Scientist: The target is a DUF4174 domain-containing protein from Phaeodactylibacter luteus, or possibly one domain of it: MQRKHCHTKATSMKYLLLSACSFLCGVAVWAQPLRAHLWESRPLILAANRADAPTLQGQLAILTQHQGEVTARDLVVYQIFPEYGLSPSGQELTPQQHAGLLKAYGPFSADQLTVVLIGKDGTVKLRQEGLVAHEALWGLIDGMPMRKIEMQREKKRHGAPGQYSGKSEQF

The starting design is a 64-residue minibinder: MSPAEVDEARRAVQRQFYRKLHKMMVAFEARVERGEASEEDEAEFDREIDRELDAMEAEKEAIV

Predicted structure:
Amino acid sequence: MQRKHCHTKATSMKYLLLSACSFLCGVAVWAQPLRAHLWESRPLILAANRADAPTLQGQLAILTQHQGEVTARDLVVYQIFPEYGLSPSGQELTPQQHAGLLKAYGPFSADQLTVVLIGKDGTVKLRQEGLVAHEALWGLIDGMPMRKIEMQREKKRHGAPGQYSGKSEQF
Amino acid sequence: MSPAEVDEARRAVQRQFYRKLHKMMVAFEARVERGEASEEDEAEFDREIDRELDAMEAEKEAIV
């Protein structure tokens, strides 16, 4: 009845599910643009009214000046404006991605920079109006239990000469 | 596998490790808050984390 014929139909449904997978993937991708960062990166959302806002540009300049420290902490920067947003690579977000971030983390100030830091566990670790000094950002991240393990792992891999069994293959 | 496929597979192992680590840390922190973790339990937890770090690196290294 359904059992052995369902095996054949399940194979056919597998190919149909590949065709319909874009439907299900569309829902998942739309809802969770930050899902790809889970357990890998720390999203930093910079929300402003305009791309040329002085505080936004000041915050971006700070991050550029400290790119090594940004990279070491797996920070990835999103910029969010009322009508569009930019990914860490500088590409414009899809309308669905932009709307999803506004829904998840908005509303944002109409006249101030909003800074939101999201941990590798996907939870908000900081939400602040106005520019965040890099020392404050590093201090917050470096105090996180998972960041402490990352730093322990890095020392283990890069170990000082004669200190640990780590290898010189770090980077 | 191609170099790009090896890199992605290694990153996947690393993501799985950090997810597991998070669960371990949450569970242990709850024990500490309940007063159910001695200094020896904390030392054993640190050793467990170190073993899991080693296991994760070994799993990544096995991917070629």

Where does it sit?

Colleague: Two of its helices lie against a target loop carrying Trp39 and Glu40 and a helical stretch with nonpolar Pro145, Met146 and Ile149, followed by positively charged Arg153 and Lys156. All the structures and outcomes we discuss are computed, not measured.

Scientist: The first step changes the binder by Tyr18Pro. Would ordering that give me a better binder?

Colleague: No, a far worse one is predicted. Tyr18, in the binder's first helix, rests against the target's Trp39, Met146 and Glu150, and with proline no reliable pose emerges. Proline removes the ring and probably disrupts the helix too.

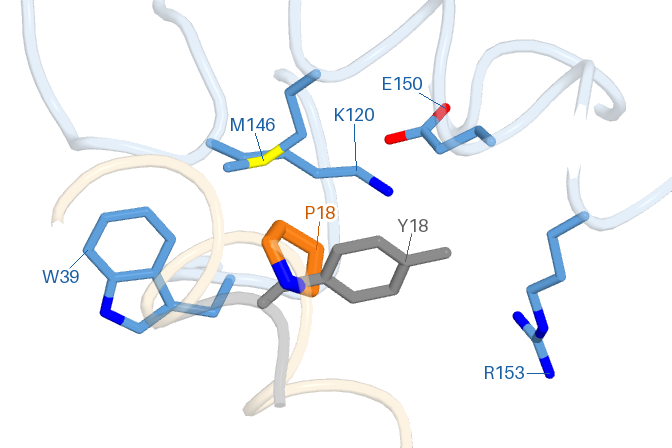
Tyr18Pro overlaid on the earlier pose, with the old side chain gray, the new one orange, and target residues including Trp39, Met146 and Glu150 blue. Dashes in these pictures mark polar contacts in a single prediction; a bond that most other predictions lack is treated as absent in the text.

Scientist: Tighter or looser binding after Asp54Glu with Glu57Ile?

Colleague: Much looser, as modelled. On the binder's second helix, Asp54 forms a salt bridge with target Lys156, and Glu57 another with Arg153. The variant cannot be placed with confidence. Lengthening one acid or removing the other could be responsible.

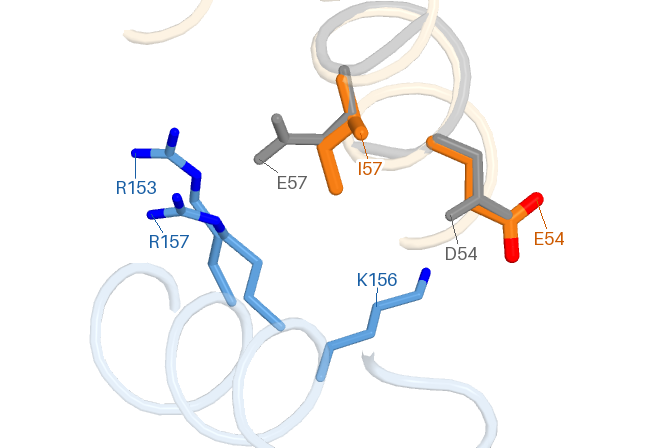
Asp54Glu and Glu57Ile overlaid on the earlier pose, near target Arg153, Lys156 and Arg157.

Scientist: Is binding stronger or weaker with just Glu57Leu?

Colleague: Far weaker in the prediction, with no dependable pose. Leucine suits a helix but cannot pair with target Arg153, which suggests the negative charge matters here.

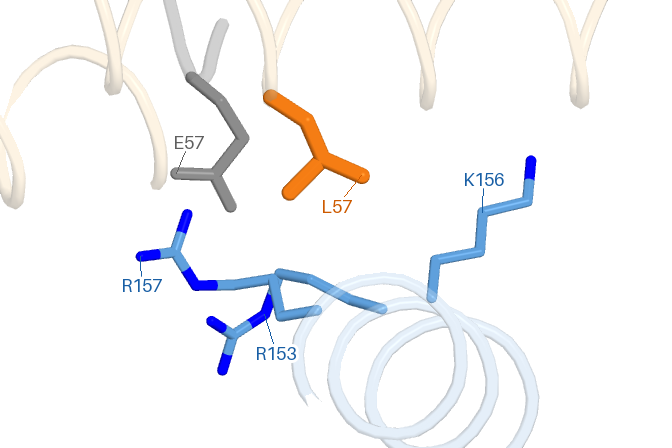
Glu57Leu beside target Arg153, Lys156 and Arg157.

Scientist: Would Asp54Gln give me a better binder than I have now?

Colleague: No, it is expected to be much worse, and its placement is uncertain. Glutamine can form hydrogen bonds, but these apparently cannot replace the salt bridge to target Lys156.

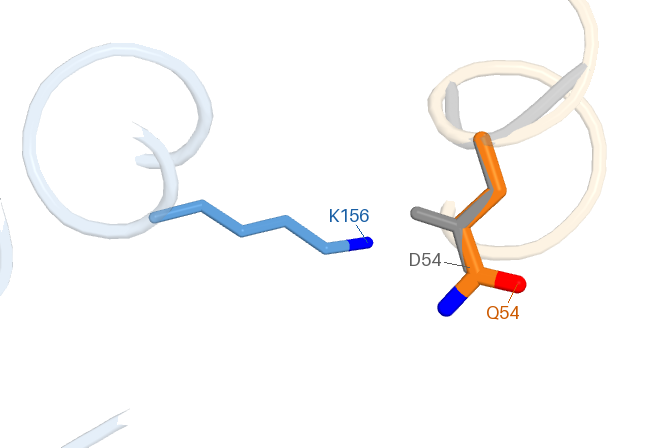
Asp54Gln superimposed on the earlier pose, with target Lys156.

Scientist: Does Asp50Ile tighten or loosen binding?

Colleague: It loosens predicted binding sharply. Binder Asp50 also pairs with target Lys156, and no convincing pose remains with isoleucine. The starting design seems to need both acids near that lysine.

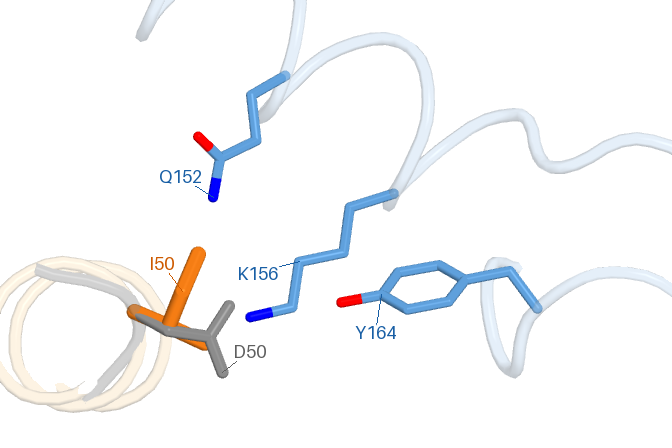
Asp50Ile overlaid on the earlier pose, near target Gln152, Lys156 and Tyr164.

Scientist: Pick the word for Arg19Gln with Asp54Arg: stronger or weaker?

Colleague: Weaker, by a large computed margin, with no settled pose. Binder Arg19 lies against target Trp39, and glutamine gives up its reach and charge. Arg54 would put a positive charge by target Lys156. Either could hurt.

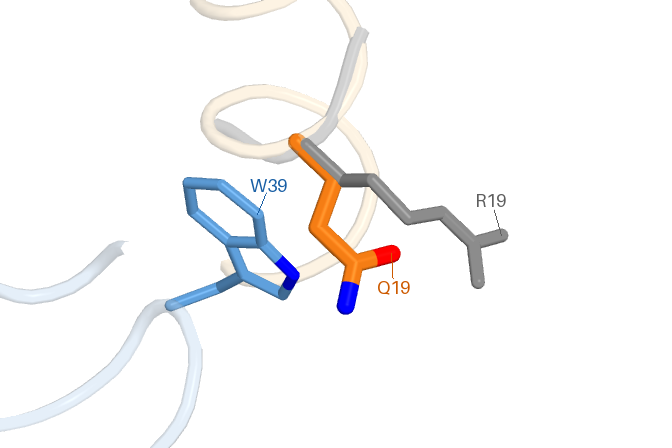
Arg19Gln superimposed on the earlier pose, with target Trp39.

Scientist: Would ordering Arg19Asp get me a better binder?

Colleague: No, a far worse one by prediction, again without a trustworthy pose. The aromatic ring of target Trp39 plausibly prefers a long, positive neighbor to a short, negative one.

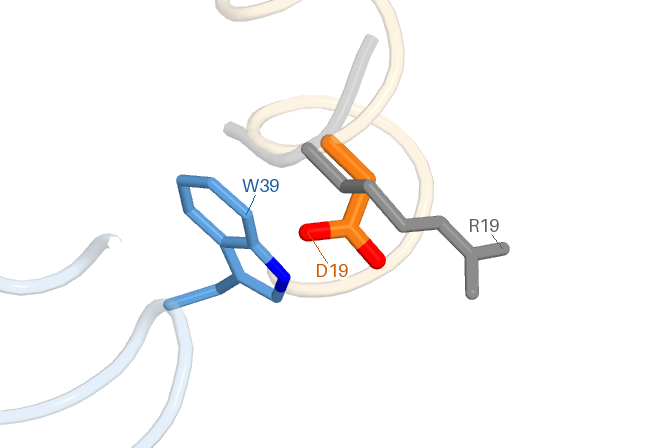
Arg19Asp overlaid on the earlier pose, beside target Trp39.

Scientist: Tighter or looser after Tyr18Lys?

Colleague: Far looser in the model, so the starting design is still the current lead. No clear placement emerges. Flexible, charged lysine probably cannot supply the broad surface that tyrosine offers target Trp39 and Met146.

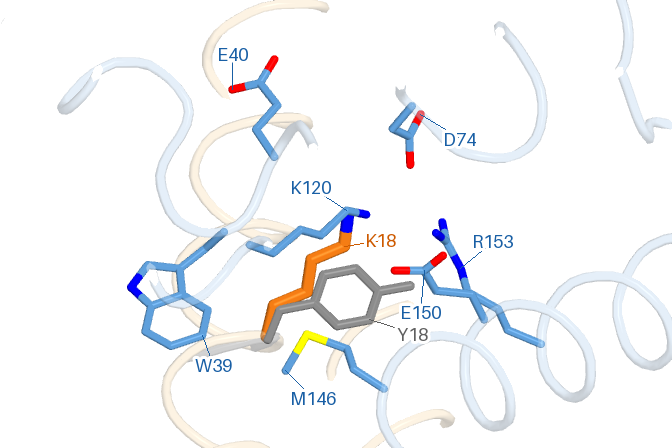
Tyr18Lys overlaid on the earlier pose, with target residues including Trp39, Met146 and Glu150.

Scientist: And the Leu21Met variant, stronger or weaker?

Colleague: Much stronger, as predicted, and it becomes the current lead. Binder Leu21 sits against target Ile149, whereas methionine only grazes it, so that contact doesn't explain the gain. The pose shifts, though. Binder Tyr18 gains target Ile149, His22 gains Met146 and Val26 gains Pro145, while Tyr18 leaves Trp39 and Leu53 leaves Ile149. Unbranched methionine may let the first helix settle better on the nonpolar patch.

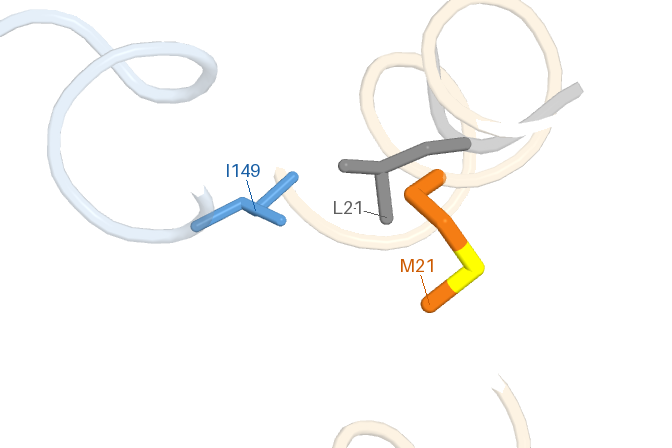
Leu21Met next to target Ile149.

Scientist: Would adding Met25Gln and Phe45His give me a better binder?

Colleague: Yes, a better one is predicted, and both changes carry forward. Binder Gln25 touches target Pro145 and Ile149 as methionine does, and binder Glu29 gains contact with Pro145. Position 45 has no steady target contact before or after. Both changes add polarity, but their contributions can't be separated.

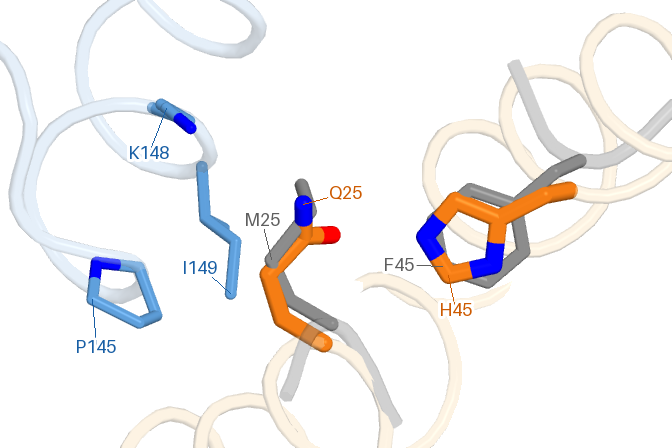
Met25Gln and Phe45His, with target Pro145, Lys148 and Ile149.

Scientist: Tighter or looser after Gln25Leu with Asp50Asn?

Colleague: Much looser, the prediction says. Leu25 still meets target Pro145 and Ile149. Asp50 by now only brushes target Gln152 and Lys156, and Asn50 hydrogen-bonds to Gln152. Although binder Met21 gains Ile149, Tyr18 loses it, Val26 loses Pro145, and Glu29 loses a salt bridge to target Lys148. Those losses may explain the drop, but neither change can be singled out.

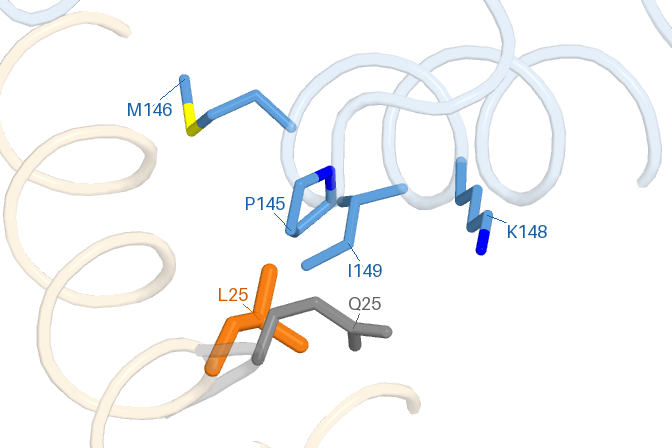
Gln25Leu among target Pro145, Met146, Lys148 and Ile149.

Scientist: Stronger or weaker with Arg19Lys?

Colleague: Neither; predicted binding is about equal, so Arg19 stays. Lysine also lies against target Trp39, and binder Met21 gains contact with Ile149. Another long, positive side chain seems to serve.

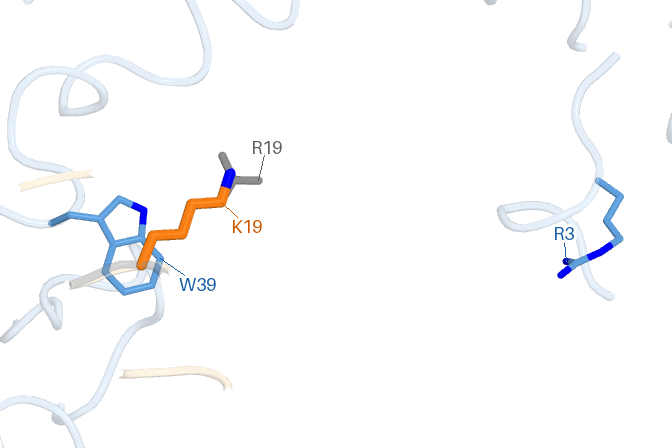
Arg19Lys with target Arg3 and Trp39.

Scientist: Would ordering Tyr18Trp improve on the current lead?

Colleague: No, an equivalent binder is expected, and Tyr18 stays. Both rings contact target Met146, Ile149 and Glu150, but tryptophan leans on Arg153 where tyrosine hydrogen-bonds to it. Binder Gln14 also loses its hydrogen bond to Arg153, and Leu53 its contact with Lys156. Meanwhile binder Met21 gains Ile149 and Asp50 gains a backbone hydrogen bond with Lys156, so the effects may cancel.

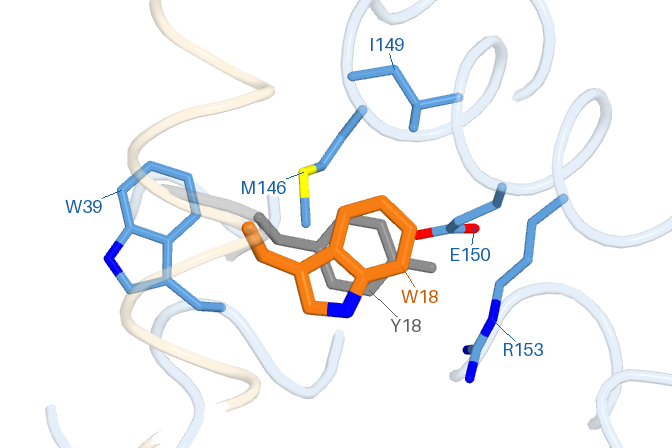
Tyr18Trp among target Trp39, Met146, Ile149, Glu150 and Arg153.

Scientist: Tighter or looser after Gln14Glu with Arg15Val?

Colleague: Neither, really, as computed, and the pair isn't kept. Glu14 turns a hydrogen bond with target Arg153 into a salt bridge. Val15 still touches target Trp39 and Glu40 but lacks arginine's salt bridge to Glu40, so one charge pair may offset the other. Binder Arg11 and Met21 also gain contact with Glu40 and Ile149, respectively.

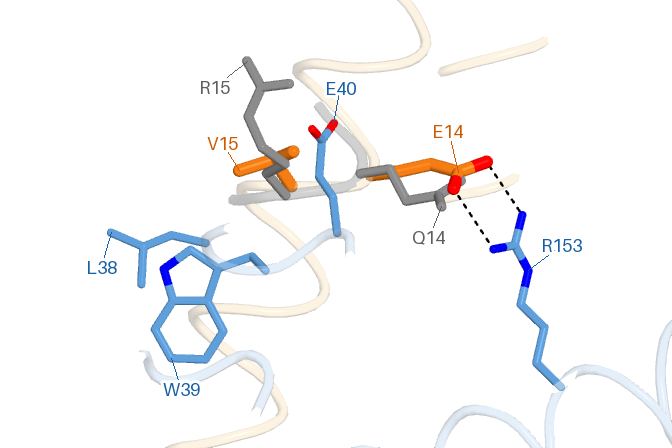
Gln14Glu and Arg15Val, with target Leu38, Trp39, Glu40 and Arg153.

Scientist: Which word fits Arg15His, stronger or weaker?

Colleague: Stronger in the prediction, making this the current lead. Histidine stays against target Trp39 and Glu40, with a hydrogen bond to Glu40 replacing the salt bridge. A compact polar ring may fit this loop better, though contacts move elsewhere too: binder Met21 gains Ile149, Tyr18 loses Ile149 and Glu150, and Glu29 loses Pro145.

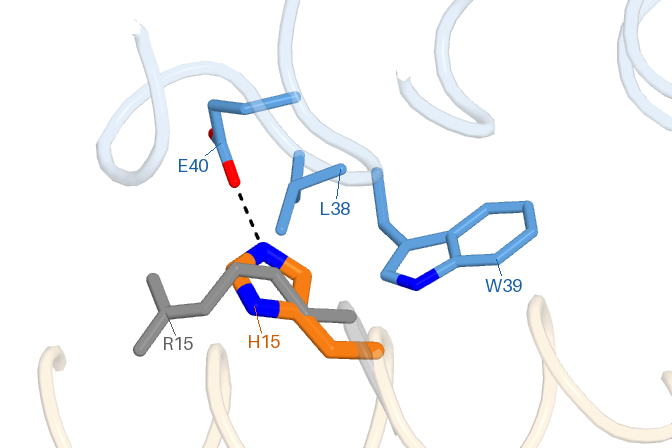
Arg15His beside target Leu38, Trp39 and Glu40.

Scientist: Would Gln14Tyr with Glu57Tyr give me a better binder?

Colleague: No, the modelled result is far worse. Gln14 hydrogen-bonds to target Arg153, and Glu57 bridges to both Arg153 and Arg157, whereas the tyrosines hardly reach those partners. Binder Met56 and Lys60 also part from Arg153, and Leu53 from target Gln152. Losing the acid is a plausible cause, given Glu57Leu, but this step doesn't isolate it.

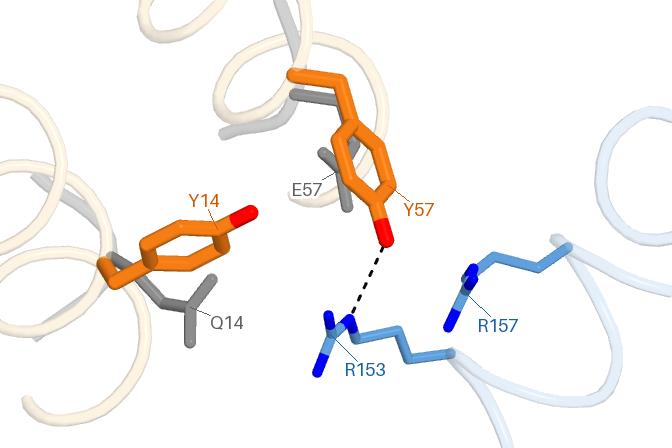
Gln14Tyr and Glu57Tyr near target Arg153 and Arg157.

Scientist: Tighter or looser after Arg11Lys with Lys60Arg?

Colleague: Looser, by prediction, so neither is kept. Either residue at binder position 11 only skims target Glu40, and position 60 stays positive beside target Arg153. Binder Phe17 and Tyr18 actually gain contact with Ile149, and Glu29 with Pro145, so the contacts don't explain the decline.

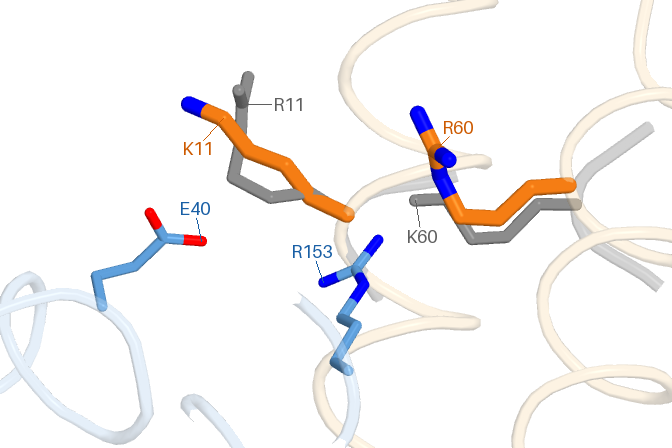
Arg11Lys and Lys60Arg, with target Glu40 and Arg153.

Scientist: Which design comes out best overall?

Colleague: The one carrying Arg15His, Leu21Met, Met25Gln and Phe45His. Its interface is confidently modelled, and it is predicted to bind far better than the start: MSPAEVDEARRAVQHQFYRKMHKMQVAFEARVERGEASEEDEAEHDREIDRELDAMEAEKEAIV

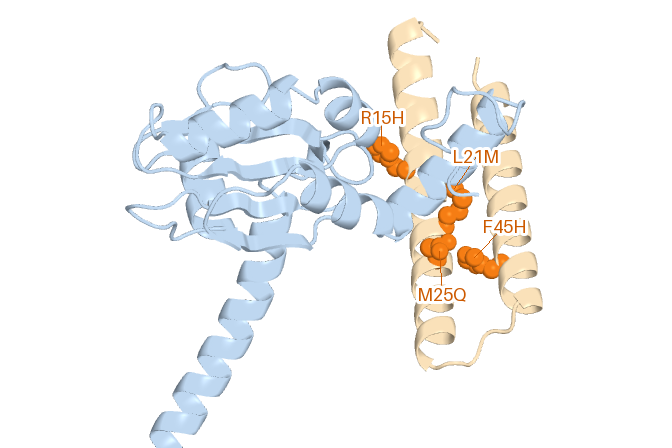
The whole final complex, with the target pale blue, the binder pale orange, and side chains that differ from the start as orange spheres.

Scientist: So what does this target want from a binder?

Colleague: At the target's Trp39 and Glu40 loop, the predictions favor histidine at binder position 15 and a long, positive side chain at 19. Over Pro145, Met146 and Ile149, they favor an aromatic ring at 18 and methionine at 21, alongside binder His22 and Val26. Gln25 sits there too, though its gain is seen only together with His45.

The target's positive residues call for acids: binder Asp54 for Lys156, and Glu57 for Arg153 and Arg157. Binder Glu29 pairs with Lys148 and Leu53 adds packing, though neither is varied. Position 14 offers Arg153 a polar partner.

The predictions argue against proline or lysine at 18, aspartate at 19, and removing the acids at 50, 54 or 57. Most of those warnings come from the starting design, before the pose shifts, so their size may differ in the final one.